An arginine on a loop of the target, a bacterial transcriptional regulator of the XRE family, faced two acidic side chains of the starting 94-residue minibinder. The rest of the site included further basic residues, a glycine-containing loop and a helix bearing a tyrosine.

Target sequence: MITPAQIRAARGLLRWSQKDLSKKSGVSLRAVNRVESEECDPRMSTLKALEYTLEQAGVVFINEEHKVGVYLRSTGQLF

Starting binder: SEEERRRIIRRLKRLARRYVRRGNVEGTLRVSRRLLRMADDSDEADEALEDVQVEVLRRDPAFPAAYLAGLQLPEEEEEVNLEEEEEEEEEEEQ

Folding the sequences together gives this model.
């Protein structure tokens, strides 16, 4: 399950604002803010929408026992 | 007014749930985007949108995939016409 820190890092990699993430995921700006600030237990549907959106934009999430992180998949031409 | 806004939100939520049940991705997108815009300053719209997303994810995987992919596309210019769309959905049920 992706974490608030991973979401913040993913947005940074994509250079997206919270509003950008909101529009592309269908998750309200308030909900994006609540998830990233850890002010609530987000619904699984909310986390799934955010994860899908970020993955479609090229983000890969790592949640392994010995490493947690995010990186941006290179397509070789997005620069 | 606040009461009018709440009534509109309830109608939008009801319409979106019918679109989801019918597998109507385009209708679901249109209504969800209006709820998304209203959610900036309405807790009720925010909650309604979250409830719709629960319904979307309960569908077979092709539906939520199409819905989320559609959100990546530019928005349509026209807004939801509640009376017109509600009539169309009622006719399709018959």
């Amino acid at each position: 399950m992706i974490t608030p820190a991973q979401i913040r890092a993913a947005r940074g990699l994509l250079r997206w604002s919270q509003k950008d993430l909101s529009k592309k995921s269908g998750v309200s700006l308030r909900a994006v803010n609540r998830v990233e600030s850890e002010e609530c237990d987000p619904r699984m549907s909310t986390l799934k929408a955010l994860e899908y959106t970020l993955e479609q934009a090229g983000v890969v999430f790592i949640n392994e026992e010995h490493k947690v992180g995010v990186y941006l998949r290179s397509t070789g031409q997005l620069f | 007014s606040e009461e009018e806004r709440r009534r509109i939100i309830r109608r939008l939520k009801r319409l979106a749930r019918r679109y989801v049940r019918r597998g109507n991705v385009e209708g679901t997108l249109r209504v969800s985007r209006r709820l998304l815009r209203m959610a900036d300053d309405s807790d009720e719209a925010d909650e309604a949108l979250e409830d719709v997303q629960v319904e979307v994810l309960r569908r077979d995987p092709a539906f939520p995939a199409a819905y989320l992919a559609g959100l990546q596309l530019p928005e349509e210019e026209e807004e939801v016409n509640l009376e017109e769309e509600e009539e169309e959905e009622e006719e399709e049920e018959q």

All the structures and binding outcomes here were computed, and none was checked by experiment.

The first design substituted L to D at position 68, in binder helix 4, and the predicted effect on binding was a large reduction. The leucine had rested against target Y52, whereas the variant could not be placed reliably. A short, charged side chain probably made a poor partner for that aromatic ring.

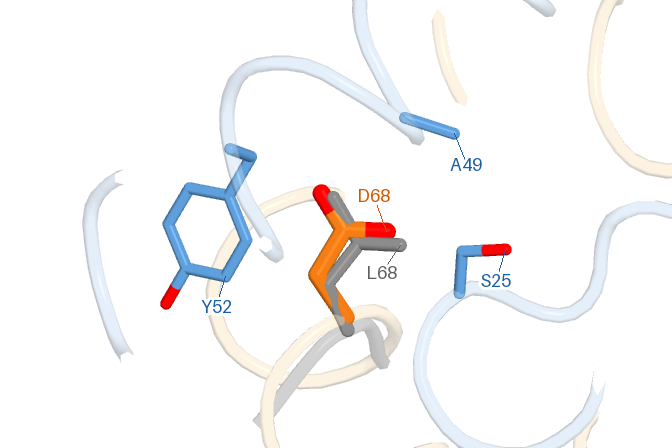
L to D at position 68, laid onto the earlier pose near target S25, A49 and Y52, with the old side chain gray, the new one orange and target residues blue. Only one of the repeated predictions is pictured each time, with dashes for its possible hydrogen bonds; the discussion ignores those that don't recur across predictions.

Let's talk about L to F at position 71, also in helix 4. It helped predicted binding. Leucine had contacted target G26, and phenylalanine covered S25 as well. Glycine leaves its backbone exposed, which may suit a broad, flat ring. This became the best design so far.

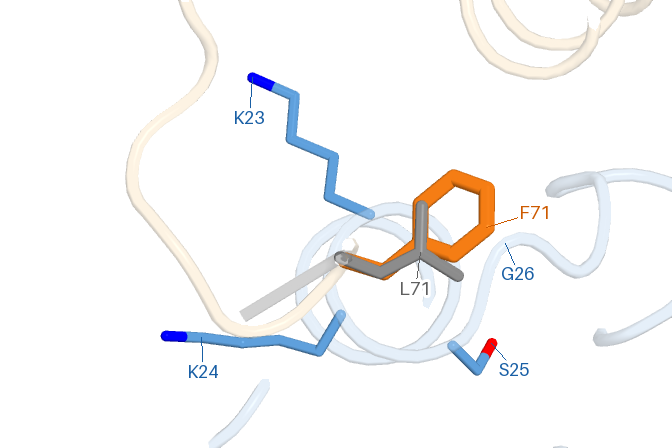
L to F at position 71, with target K23, K24, S25 and G26.

With E to R at position 50, in helix 3, affinity was estimated to be far lower than that of the best design so far. The glutamate had formed salt bridges with target R34 and R43, the loop arginine. The new side chain still lay against R43, but brought positive charge close to both, presumably turning attraction into repulsion.

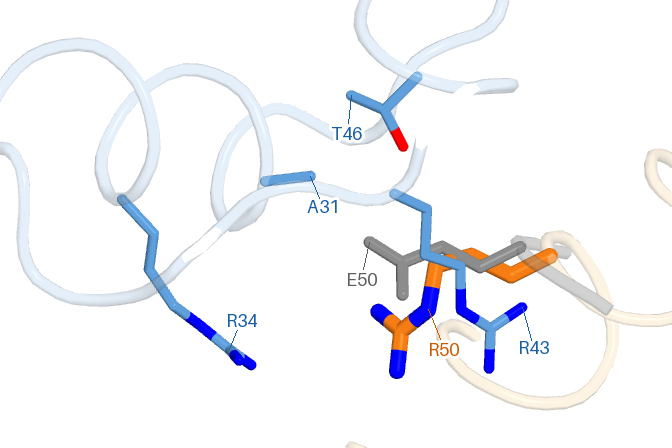
E to R at position 50, with target A31, R34, R43 and T46.

The modelled interaction was essentially unaffected by D to E at position 51, next along helix 3. Aspartate's salt bridge with target R43 gave way to a marginal contact, suggesting that this particular pairing was dispensable. D51 stayed.

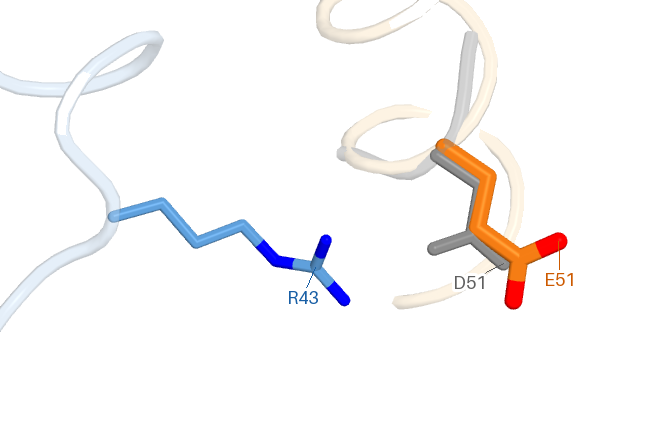
D to E at position 51, with target R43.

The predicted effect of A to R at position 69, in helix 4, was neutral. Both side chains only grazed target Y52, so the extra length and charge found no evident use, and the alanine was kept.

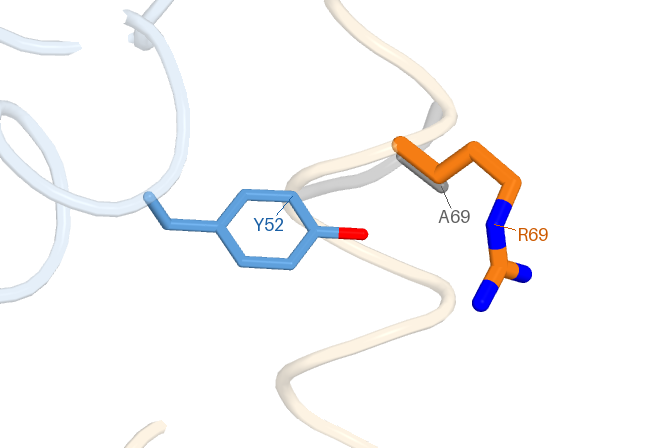
A to R at position 69, with target Y52.

Next came V to K at position 54, in helix 3, which hurt predicted binding. Valine had lightly brushed target R43 and S45, and lysine brushed only S45. Such faint contacts explain little, though added positive charge near R43 may have been unwelcome.

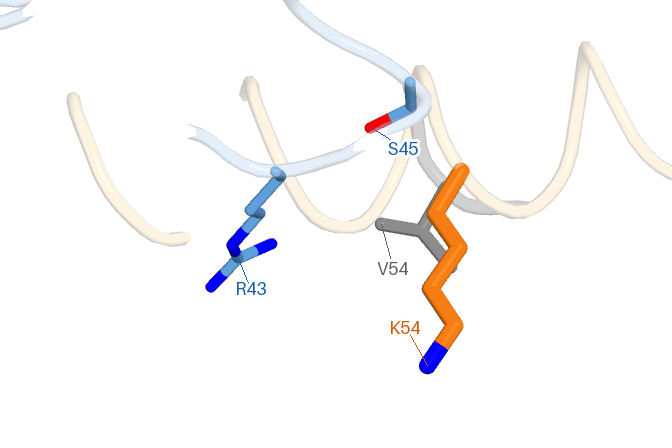
V to K at position 54, with target R43 and S45.

For E to R at position 47, also in helix 3, estimated affinity was close to that of the best design so far. Glutamate had only skimmed target R43, and arginine made no lasting contact. Unlike position 50, this one seemed peripheral enough to tolerate charge reversal. The substitution was not kept.

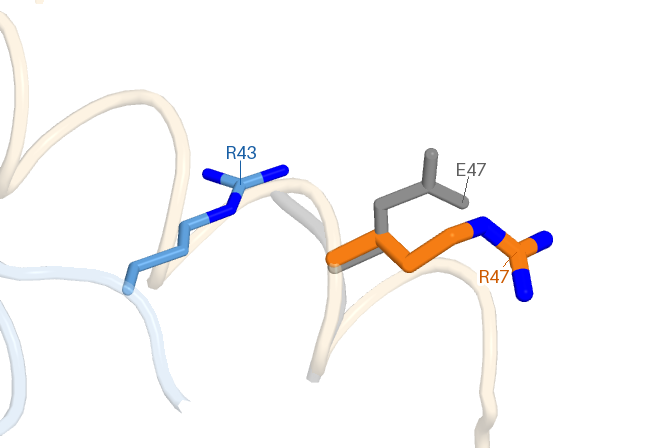
E to R at position 47, with target R43.

The modelled interaction suffered with L to V at position 36, in helix 2. Leucine had spanned target G26 and S28, while the shorter valine reached only G26. Binder L49 picked up contact with S28, but apparently could not make up for the lost reach.

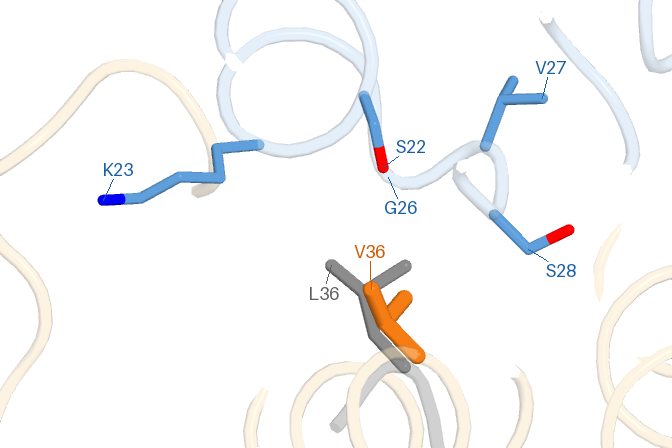
L to V at position 36, with target S22, K23, G26, V27 and S28.

The effect of D to W at position 46, in helix 3, was a large drop in predicted binding. Aspartate had hydrogen-bonded to target S28 and formed a salt bridge with R34. With tryptophan, no dependable binding arrangement emerged. Losing the carboxylate, adding a bulky ring, or both could have been responsible.

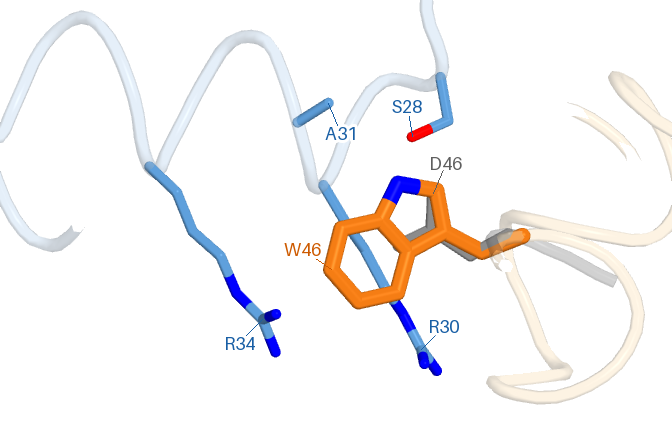
D to W at position 46, with target S28, R30, A31 and R34.

Consider L to E at position 49, a turn further along. It hurt predicted binding badly. Leucine had made only light contact with target G26 and S28, and glutamate retained just the touch on G26. Those contacts don't account for so large a loss, but the leucine may have supported the binder's own packing, or the charge may have been poorly hydrated there.

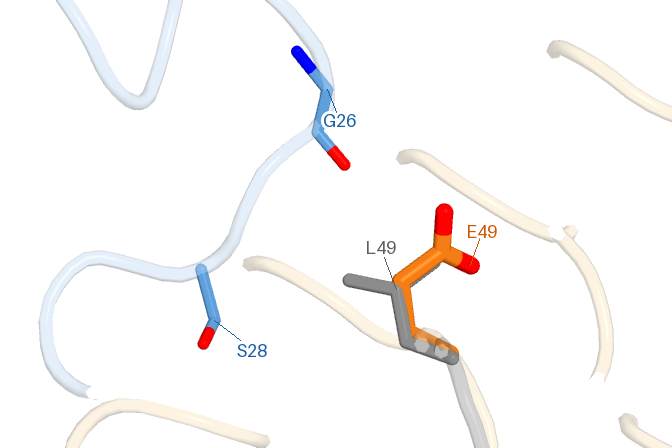
L to E at position 49, with target G26 and S28.

With D to L at position 41, in helix 2, estimated affinity stayed near that of the best design so far. Either residue merely grazed target R30, so the charge appeared to contribute little. D41 remained.

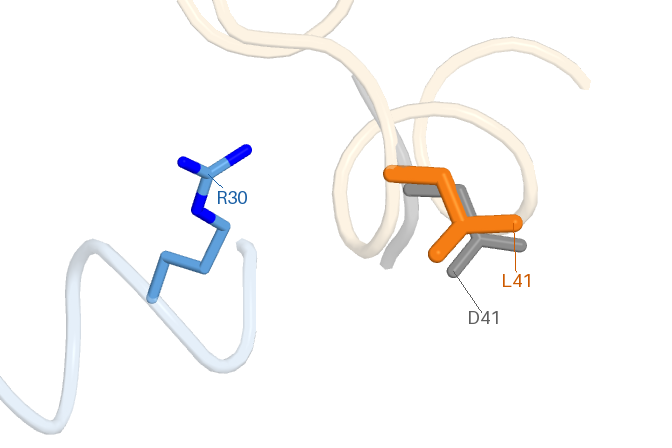
D to L at position 41, with target R30.

The modelled interaction was unaffected by A to M at position 69. Methionine added a faint touch on target Q56 to the one on Y52. As with arginine, a longer side chain found nothing substantial to hold, and it was not adopted.

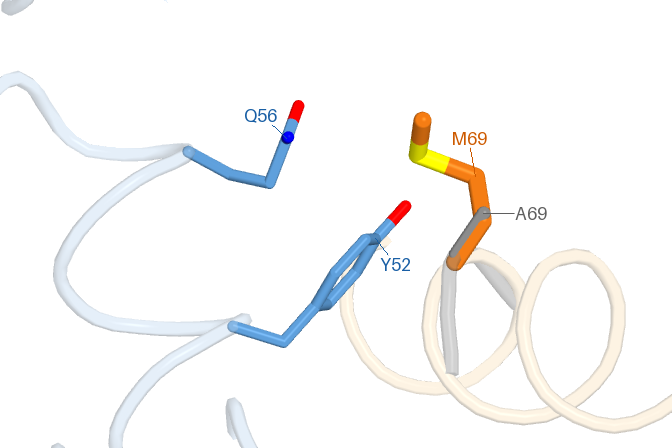
A to M at position 69, with target Y52 and Q56.

The predicted effect of Q to R at position 53, in helix 3, was an improvement. Arginine preserved glutamine's hydrogen bond to the backbone of target G26 and also lay against V27 and S45. Binder E50 exchanged its salt bridge with target R34 for hydrogen bonds to S45 and T46, and binder Q72 gained packing against target K24. The longer side chain probably filled this space better while still donating a hydrogen bond. This became the best design so far, carrying both F71 and R53.

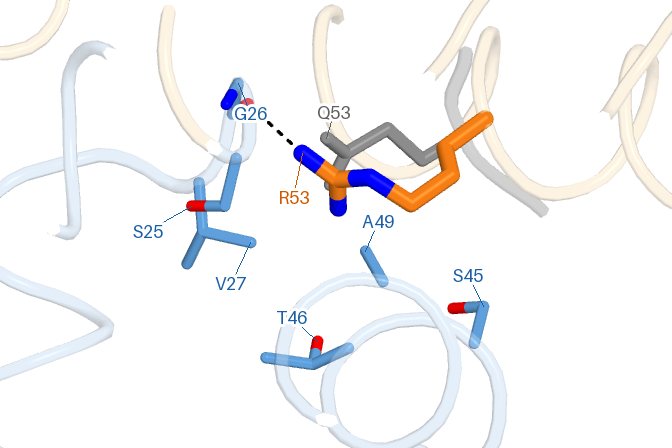
Q to R at position 53, with target S25, G26, V27, S45, T46 and A49.

Now take F to V at position 71. It hurt predicted binding. The ring had by then covered target K24, S25 and G26, of which valine retained only S25. Binder D40 also lost its salt bridge with target K19, and binder Q72 its contact with K24. Together with the leucine result, this suggested that broad coverage mattered here.

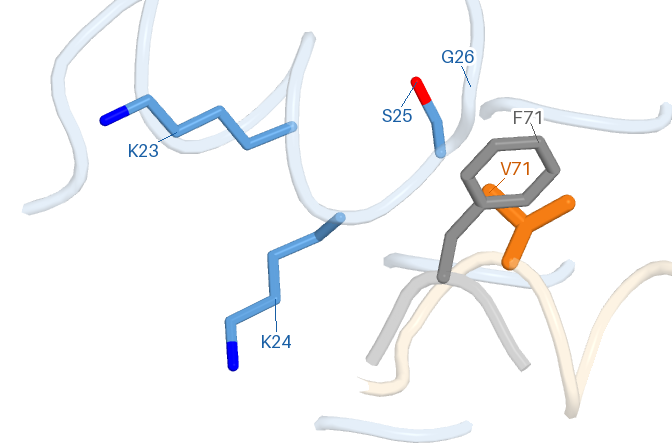
F to V at position 71, with target K23, K24, S25 and G26.

For D to E at position 40, in helix 2, affinity was estimated to be similar to that of the best design so far. The salt bridge with target K19 gave way to a light touch on R30, and binder F71 slipped off target K24. Neither lost contact seemed essential, although D40 stayed.

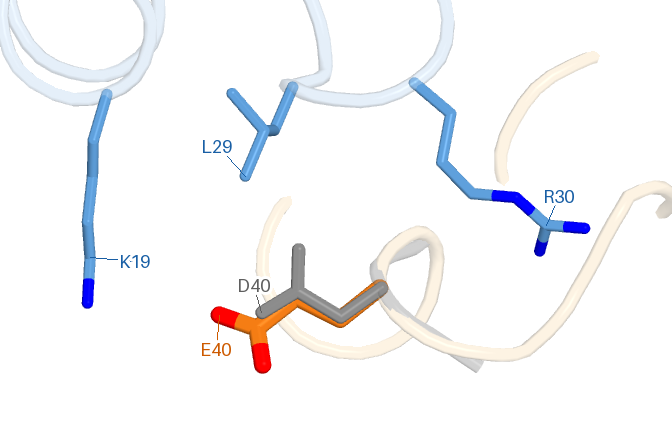
D to E at position 40, with target K19, L29 and R30.

The modelled interaction was unaffected by D to E at position 41, which was not kept. Glutamate only skimmed target R30, as aspartate and leucine had, and the contact between binder F71 and target K24 disappeared without evident cost.

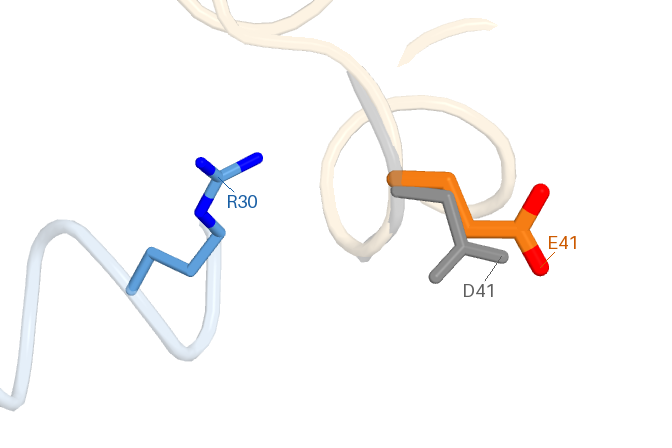
D to E at position 41, with target R30.

The predicted effect of D to E at position 46 was neutral. Glutamate kept the bonds to target S28 and R34, and added packing against S28, a salt bridge with R30 and a hydrogen bond to the A31 backbone. The backbone of binder A39 gained a hydrogen bond to target R30, while binder E50 lost its bond to target S45. More contacts brought no clear gain, so D46 stayed. Either acid apparently met the need that tryptophan had not.

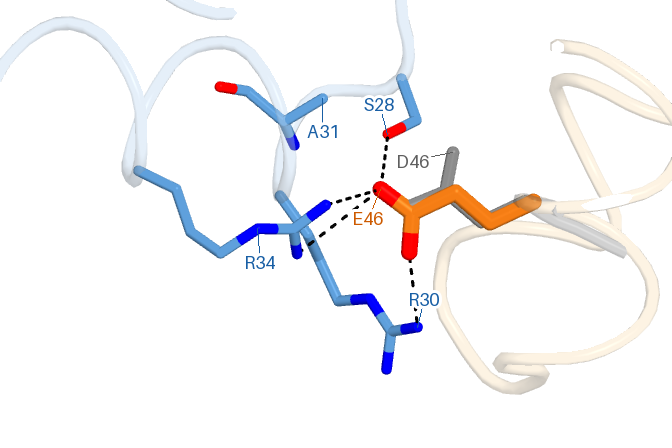
D to E at position 46, with target S28, R30, A31 and R34.

Let's look at L to K at position 57, in helix 3. It sharply weakened predicted binding. Leucine had nestled against target S45 and K48, whereas lysine scarcely reached K48. Binder D40 lost target K19, and binder F71 and Q72 both lost target K24. Replacing a nonpolar contact with positive charge beside a lysine plausibly unsettled the wider interface.

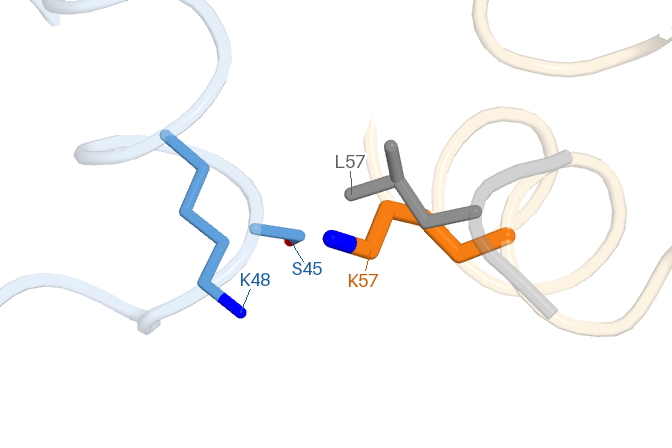
L to K at position 57, with target S45 and K48.

With A to G at position 39, in helix 2, estimated affinity was lower than that of the best design so far. Alanine had lightly touched target S28 and R30, and glycine touched only R30. Binder E50 also lost its hydrogen bond to target S45. These changes were small, and glycine's tendency to loosen a helix may have contributed.

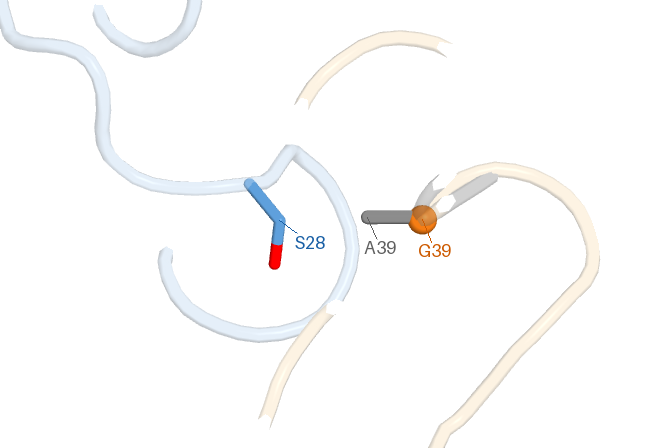
A to G at position 39, with target S28.

The best design overall combined L to F at position 71 with Q to R at position 53. It was predicted to bind far better than the start, with a confidently modelled interface.

Final binder: SEEERRRIIRRLKRLARRYVRRGNVEGTLRVSRRLLRMADDSDEADEALEDVRVEVLRRDPAFPAAYLAGFQLPEEEEEVNLEEEEEEEEEEEQ

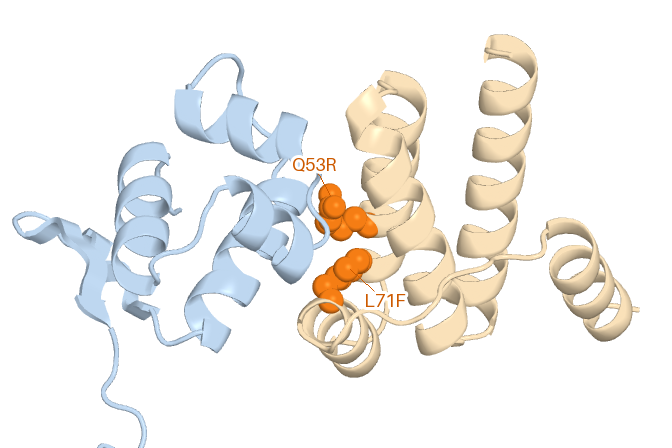
The final complex, with the target pale blue, the binder pale orange and side chains that differ from the start shown as orange spheres.

Against this target, the predictions favored acidic binder residues facing the arginine-rich patch: D or E at position 46 for target S28 and R34, and E50 beside target R43, S45 and T46. Around the target's G26 loop they favored reach and coverage, from binder L36, an aromatic ring at 71 and an arginine at 53 that bonded to the backbone. Nonpolar binder L57 suited target S45 and K48, and binder L68 suited target A49 and Y52. Binder L49, V54 and A39 were worth keeping despite their light contacts.

Binder positions 40, 41, 47, 51 and 69 tolerated the substitutions tried, with no predicted gain. The changes the predictions disfavored were positive charge at 50, 54 or 57, negative charge at 49 or 68, tryptophan at 46, valine at 36 or 71, and glycine at 39.